Biochemist: What surface does the binder cover on our target, a DUF2004 domain-containing protein from Gammaproteobacteria?

The target sequence is: MEIKLGYGVDSILFGHTEQQVIALLGNPDKTFFTDEENKRLQFNELLVELSFEIENDHRLSWIEVHNKNVTILGHQLIGKSMPEVLSILRMELDTEPTIDDYGSFVSVTFEKEWLELQFSFNKLTNINFGVLYGENEEPKWPAT

The starting minibinder, 93 residues long, is: KRTSKALLQLLYDMILEAKEVLGNNLDEEKVLKIAEKFIKKAKENGVVFKSEDKEKQALIIAINTIERKRTKPVTKSMLWFLAHLFRKFIQPQ

A model of the two together, with the target as the first chain:
Amino acid sequence: MEIKLGYGVDSILFGHTEQQVIALLGNPDKTFFTDEENKRLQFNELLVELSFEIENDHRLSWIEVHNKNVTILGHQLIGKSMPEVLSILRMELDTEPTIDDYGSFVSVTFEKEWLELQFSFNKLTNINFGVLYGENEEPKWPAT
Amino acid sequence: KRTSKALLQLLYDMILEAKEVLGNNLDEEKVLKIAEKFIKKAKENGVVFKSEDKEKQALIIAINTIERKRTKPVTKSMLWFLAHLFRKFIQPQ
């Protein structure tokens, strides 16, 4: 399982419809809304949640990954410490993140890359990322 | 009322109020007041936080957003990114 920033995970691409995702992965284990505008499909074996928003024409635009076997930029980071993860990502992305401590978890964001990392007990628990936006504030859909 | 006065619109309104009230200045009392107003408006528009602790965490995000974004242009991509961060604290519908 491989995260491709700005593109998706494995065969699942930003811009896919719910039907296209179901054709690729089968039926989700759960379907729910976080608000009226954001529908999520949850896949328990893959340990991913896929987010589809009305403002993005109901197309996949945000992915949350909990699967420890996932790679990002050639690295398996889930379960590693925050200092180790940040050392790797600062080098690979050549950018400085924003770090926010919320008590029960720490959020690290690379906003330019549309990447958010969550740490609990100093260990990376999940990787979240979204479609990139162009200069016209429109999504750069890899799927057409 | 539904959550269709969407989290995005509430975030937009919060940042615009912060720009108008604070400008380049940082007044901790005013920041907290604007952030608390955002949380109150979210609840009035049907947002249910997962717990009291998650509501406090959402308040911290609102405070940090005001402090960091009040001096920047409000863009669609900024609002969308912020909405994804806030959605972690909201009870699914």
């Amino acid at each position: 399982m491989e995260i491709k920033l700005g593109y998706g995970v494995d065969s699942i691409l930003f811009g896919h419809t719910e039907q296209q995702v179901i054709a690729l992965l089968g039926n989700p284990d759960k379907t729910f809304f976080t608000d009226e505008e954001n529908k999520r499909l949850q896949f328990n074996e893959l340990l991913v949640e896929l987010s589809f928003e009305i403002e993005n024409d109901h197309r996949l635009s945000w992915i949350e990954v909990h699967n420890k076997n996932v790679t990002i930029l050639g690295h398996q980071l889930i379960g590693k410490s925050m200092p180790e993860v940040l050392s790797i990502l600062r080098m690979e992305l050549d950018t400085e993140p924003t770090i926010d401590d919320y008590g029960s978890f720490v959020s690290v964001t690379f906003e330019k890359e549309w990447l958010e990392l969550q740490f609990s007990f100093n260990k990376l628990t999940n990787i979240n990322f979204g479609v990139l936006y162009g200069e016209n504030e429109e999504p750069k859909w890899p799927a057409t | 009322k539904r959550t269709s006065k969407a989290l995005l619109q509430l975030l937009y309104d919060m940042i615009l109020e912060a720009k108008e009230v604070l400008g380049n200045n940082l007044d901790e009392e005013k920041v907290l007041k604007i952030a608390e107003k955002f949380i109150k408006k979210a609840k009035e528009n049907g947002v249910v936080f997962k717990s009291e602790d998650k509501e406090k965490q959402a308040l911290i995000i609102a405070i940090n957003t005001i402090e960091r974004k009040r001096t920047k242009p409000v863009t669609k991509s900024m609002l969308w990114f912020l909405a994804h961060l806030f959605r972690k604290f909201i009870q699914p519908q």

Structural biologist: It covers a face of strands and adjoining loops, where aromatic side chains lie among many acidic ones. Binder helix 3 runs past target Asp100, Tyr102 and Phe105, while helix 4 covers target Trp62, Trp114 and Tyr133. Every structure and binding outcome here is computed, and none is measured. We compare each mutant with the template, meaning the best design so far.

Biochemist: Is binding preserved, improved or reduced following T75I?

Structural biologist: Greatly reduced, in the prediction. Binder Thr75 sits in the loop just before helix 4 and rests against target Glu137. Its hydroxyl may suit that polar spot or help start the helix, which isoleucine would do poorly. That is only an inference, because the mutant cannot be placed reliably on the target. Thr75 stays.

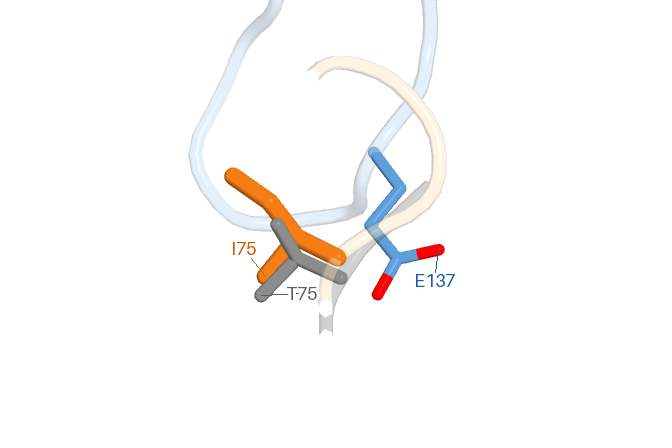
T75I is shown beside target Glu137, with the old side chain gray, the new one orange and the target blue. Each close-up shows one of several predicted models, with close polar atoms joined by dashes; the discussion ignores those that don't recur across predictions.

Biochemist: Does R68E improve complementarity at the interface?

Structural biologist: No, predicted binding worsens. Arg68, on binder helix 3, forms a salt bridge with target Asp100. Glutamate would put a negative charge near that carboxylate, so repulsion is a plausible cause, although the mutant's modelled position is too uncertain to show it. The template keeps arginine.

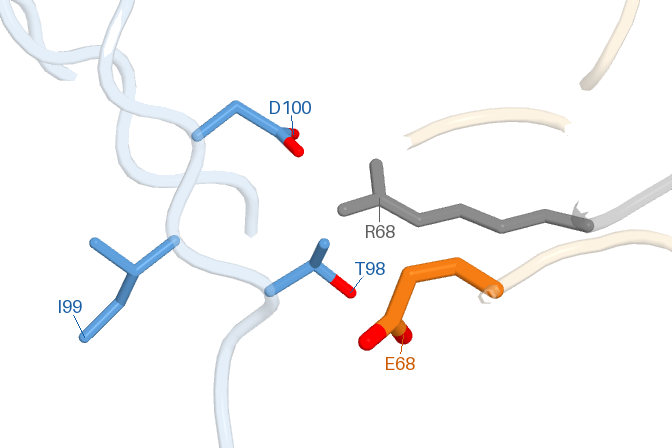
R68E is shown with target Thr98, Ile99 and Asp100.

Biochemist: Is F81L expected to increase affinity?

Structural biologist: No, a decrease is expected. Phe81, on binder helix 4, nestles against target Trp62, Thr109 and Trp114. Leucine is hydrophobic too, but probably cannot cover the tryptophans as a broad, flat ring does. There is no dependable model of its contacts to confirm that. Phe81 remains.

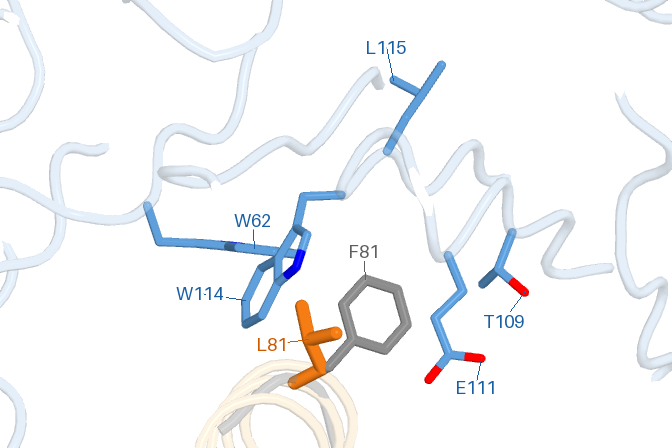
F81L is overlaid on the earlier design's pose, among target Trp62, Thr109, Glu111 and Trp114.

Biochemist: Is it fair to say that Q57Y outperforms the template?

Structural biologist: Yes, by a wide predicted margin. Gln57, on binder helix 3, lies against target Tyr102 and Phe105 and hydrogen bonds to Ser104 and the Tyr102 backbone. Tyrosine gives up those bonds but keeps both aromatic neighbours, and binder Phe81 gains contact with target Glu111. I infer that this patch values nonpolar surface above the glutamine's hydrogen bonds. This mutant becomes the template.

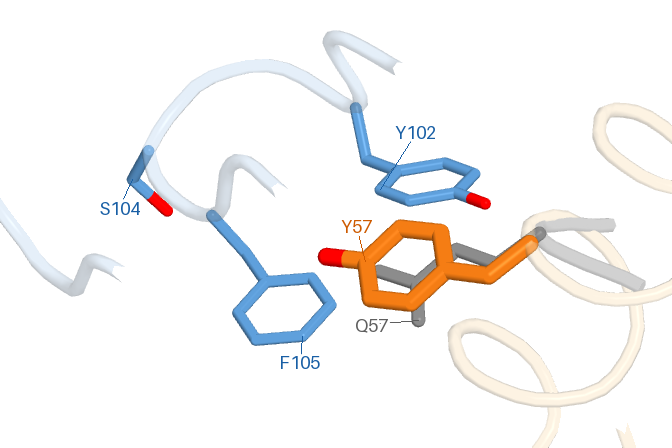
Q57Y is shown with target Tyr102, Ser104 and Phe105.

Biochemist: Does W80I tend to improve or spoil binding?

Structural biologist: It tends to improve it, as modelled. Trp80, on binder helix 4, touches target Glu55, Asn56, Tyr133 and Pro139. Isoleucine keeps Glu55 and Tyr133, leaves the others and meets target Trp114. Elsewhere, binder Ala6 parts from target Glu37, and binder Arg87 from target Thr34 and Asn38. The compact side chain may fit beside the aromatic rings well enough to outweigh those losses. The swap is carried forward.

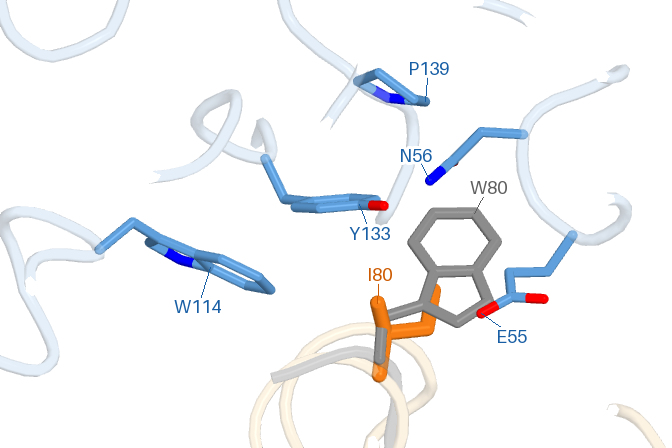
W80I is shown among target Glu55, Asn56, Trp114, Tyr133 and Pro139.

Biochemist: Does Y57V leave binding preserved, improved or reduced?

Structural biologist: Preserved, according to the prediction. Valine meets target Tyr102 and Phe105, as tyrosine does. Other contacts shift both ways: for example, binder Ile61 gains contact with target Tyr102 while binder Phe89 loses it. Position 57 therefore seems to need hydrophobic surface, with a ring being optional. With no clear gain, the template keeps Tyr57.

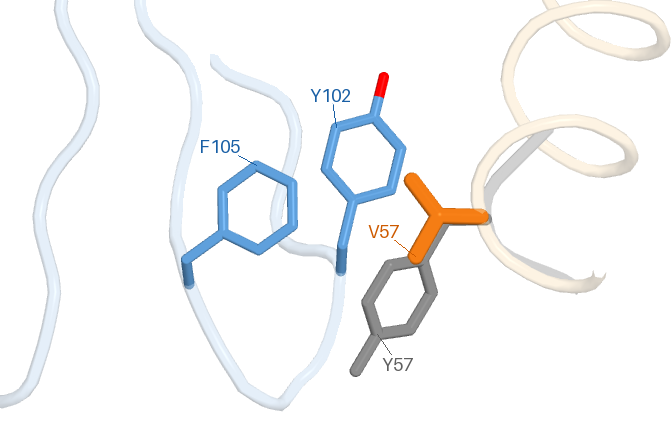
Y57V is shown beside target Tyr102 and Phe105.

Biochemist: Does R2I make the interface more complementary?

Structural biologist: Yes, computed binding improves. Arg2, in the binder's N-terminal loop, leans on target Glu36. With isoleucine, the two residues form a hydrogen bond between their backbones, and binder Lys1 also reaches Glu36. Removing a positive charge near an acid might seem costly, but a beta-branched residue favors an extended backbone, which may help this pairing. Ile2 joins the template.

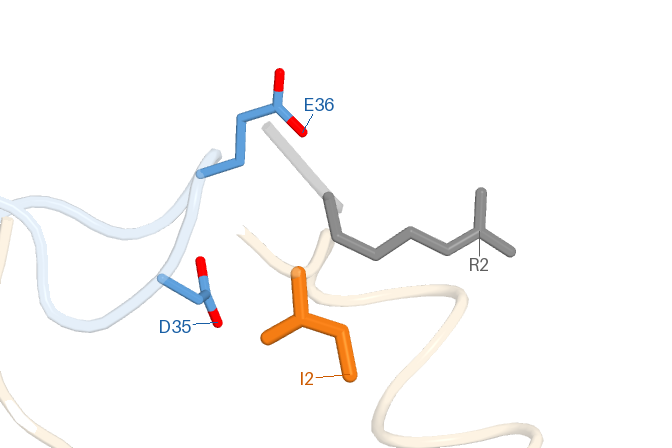
R2I is shown with target Asp35 and Glu36.

Biochemist: Should we expect higher affinity from I61F?

Structural biologist: Yes, an increase is expected. Ile61, on binder helix 3, only grazes target Asp100 and Tyr102. Phenylalanine settles against Tyr102, and binder Ser77 gains contact with target Trp114. A larger, aromatic side chain may suit this spot, though the benefit need not come from that closer contact. The template takes Phe61.

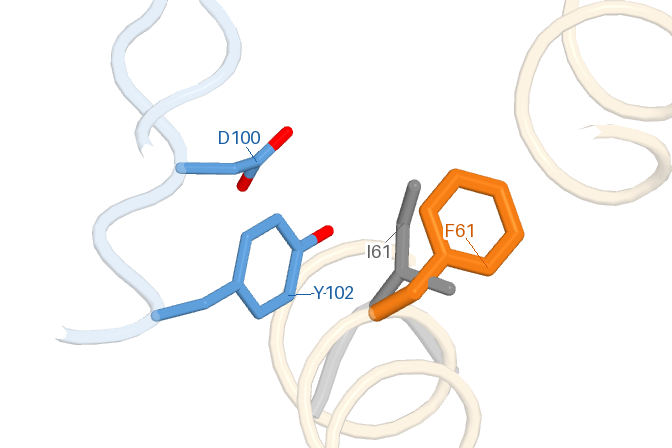
I61F is shown near target Asp100 and Tyr102.

Biochemist: Would you say the K1H mutant outperforms the template?

Structural biologist: No, predicted performance is on par. Lys1, at the binder's N terminus, lies against target Glu36, which histidine hardly reaches. Losing most of that contact and most of the side chain's charge has no evident cost, suggesting that the lysine contributes little. The template is unchanged.

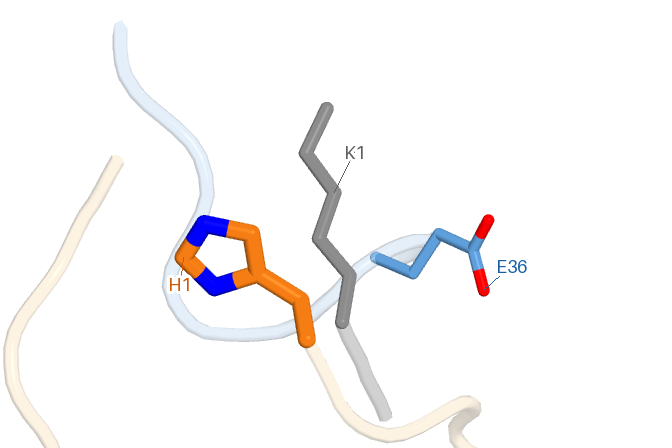
K1H is shown next to target Glu36.

Biochemist: Is Q93K likely to improve binding or spoil it?

Structural biologist: It seems to do neither in the prediction. Gln93, at the binder's C terminus, touches target Phe33, and their backbones share a hydrogen bond. Lysine loses the packing but retains the bond, and its charge finds no salt bridge. The swap is not kept.

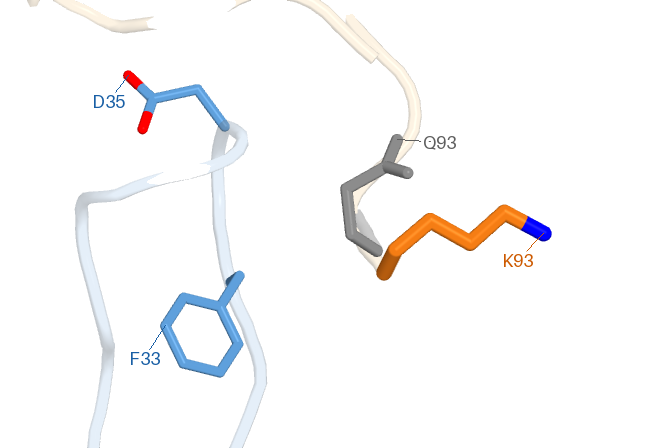
Q93K is shown with target Phe33 and Asp35.

Biochemist: And following Q93M, is binding preserved, improved or reduced?

Structural biologist: It is predicted to be preserved. Methionine keeps both the backbone bond and the packing with target Phe33, and adds contact with target Asp35. Glutamine, lysine and methionine all fare alike, so whatever this position contributes probably comes from its main chain. Gln93 stays.

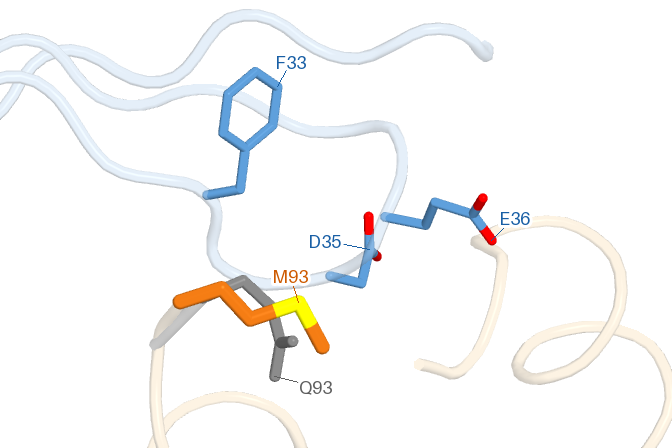
Q93M is shown alongside target Phe33, Asp35 and Glu36.

Biochemist: Does K69R improve the match with the target?

Structural biologist: No, modelled binding is essentially unchanged. Lys69, on binder helix 3, forms a salt bridge with target Glu111, and arginine does the same. Binder Ser77 loses its contact with target Trp114 without apparent penalty. Either positive side chain seems adequate, and the template retains lysine.

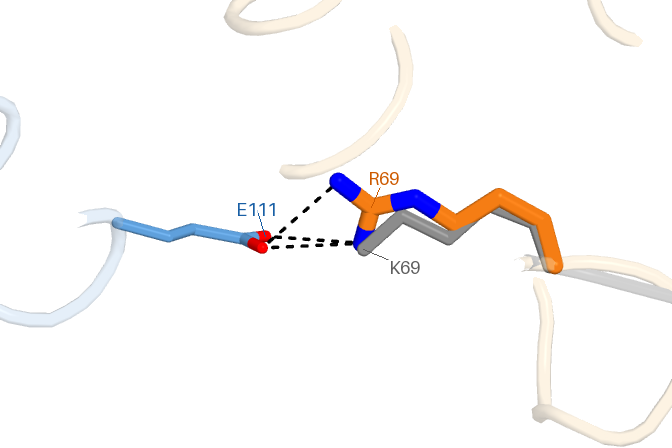
K69R is shown with target Glu111.

Biochemist: Is F61Y expected to raise affinity?

Structural biologist: No, little change is expected. Binder Phe61 rests on target Tyr102, whereas tyrosine only brushes it. Both rings do well here, yet isoleucine, which also makes just a glancing contact, does less well. Size or aromatic character may matter, but the contacts alone do not explain the preference. Phe61 remains.

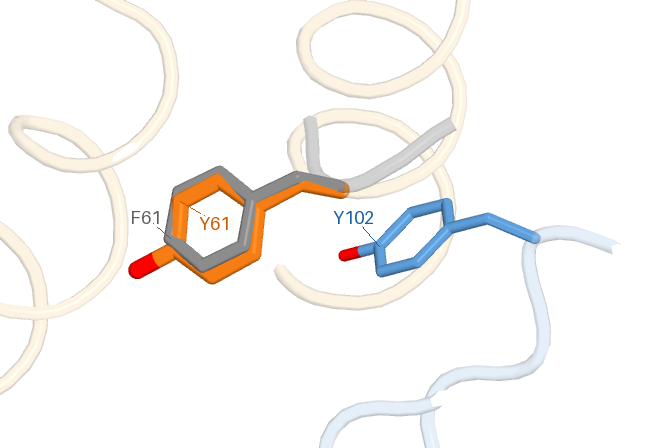
F61Y is shown beside target Tyr102.

Biochemist: Is it accurate to say that S77Y outperforms the template?

Structural biologist: No, it is predicted to underperform by a large margin. Ser77, near the start of binder helix 4, touches target Trp114 and Tyr133 and hydrogen bonds to target Glu137 through both backbone and side chain. Tyrosine still touches these residues but loses the bonds. Farther along, binder Arg87 gains a salt bridge with target Glu55, and binder Lys88 trades target Phe105 and Glu116 for Glu64 and Gln118. The bulky ring probably nudges the helix out of its close fit. Ser77 stays.

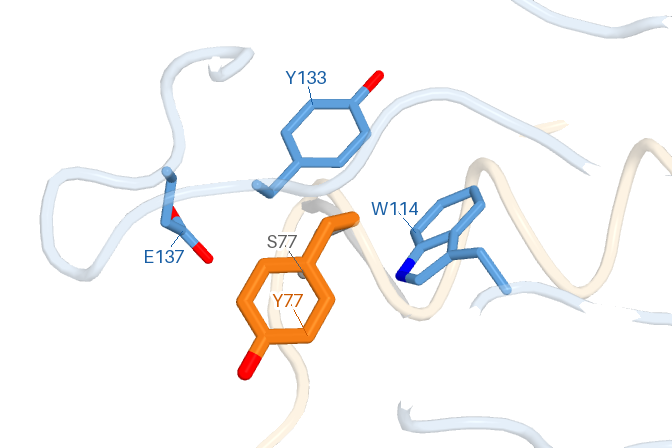
S77Y is shown among target Trp114, Tyr133 and Glu137.

Biochemist: Does H84N tend to help binding or spoil it?

Structural biologist: It tends to spoil predicted binding. His84, on binder helix 4, sits against target Glu53 and Trp62. Asparagine hydrogen bonds to Glu53 and still touches Trp62, while binder Arg68 loses contact with target Thr98. The histidine ring may cover the tryptophan better than a small amide can, even one making a hydrogen bond. The template keeps His84.

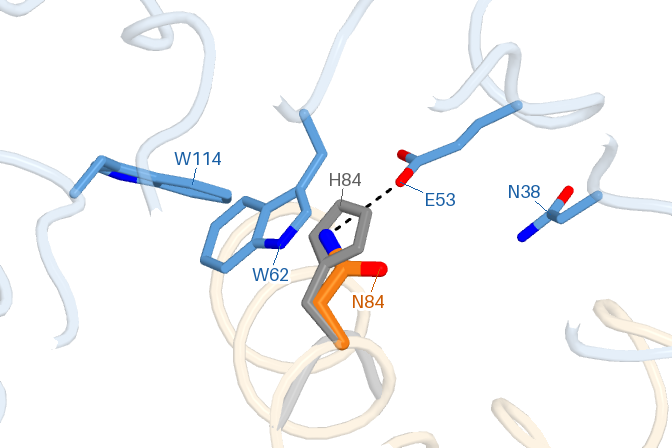
H84N is shown with target Asn38, Glu53, Trp62 and Trp114.

Biochemist: With S4T, is binding preserved, improved or reduced?

Structural biologist: Preserved, as computed. Ser4, on binder helix 1, hydrogen bonds to target Glu55 and, through its backbone, to target Glu37. Threonine keeps the backbone bond, exchanges Glu55 for target Asp35 and touches target Ile54. Binder Leu8, Phe89 and Gln93 lose packing with target Glu55, Phe105 and Phe33, respectively. Gains and losses may cancel, and Ser4 is retained.

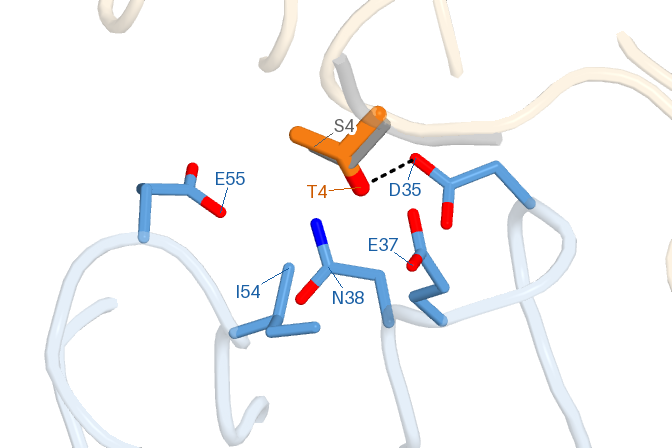
S4T is shown near target Asp35, Glu37, Ile54 and Glu55.

Biochemist: Which design ranks best overall?

Structural biologist: R2I/Q57Y/I61F/W80I, which is predicted to bind far better than the start and has a confidently modelled interface.

Its sequence is: KITSKALLQLLYDMILEAKEVLGNNLDEEKVLKIAEKFIKKAKENGVVFKSEDKEKYALIFAINTIERKRTKPVTKSMLIFLAHLFRKFIQPQ

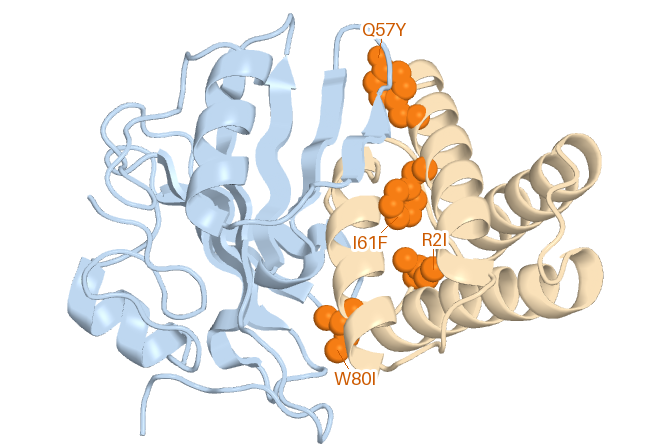
The whole final complex shows the target in pale blue, the binder in pale orange and the R2I/Q57Y/I61F/W80I side chains as orange spheres.

Biochemist: So what does this target want from a binder?

Structural biologist: The predictions favor well-fitted hydrophobic side chains over its aromatic patches, with polar partners for the surrounding acids. Around target Trp62, Trp114 and Tyr133, that means rings at binder positions 81 and 84 and a compact isoleucine at 80. Around target Tyr102 and Phe105, it means tyrosine or valine at binder position 57 and phenylalanine or tyrosine at 61.

They also favor binder Arg68 facing target Asp100, either lysine or arginine at 69 facing target Glu111, and the binder's small, polar Thr75 and Ser77 beside target Glu137. The binder's ends attach through backbone hydrogen bonds, with isoleucine preferred to arginine at 2, while positions 1, 4 and 93 tolerate the swaps tried.

The predictions argue most strongly against isoleucine at 75, a bulky ring at 77 and glutamine at 57. They also disfavor a negative charge at 68, tryptophan at 80, and trading the rings at 81 and 84 for smaller side chains.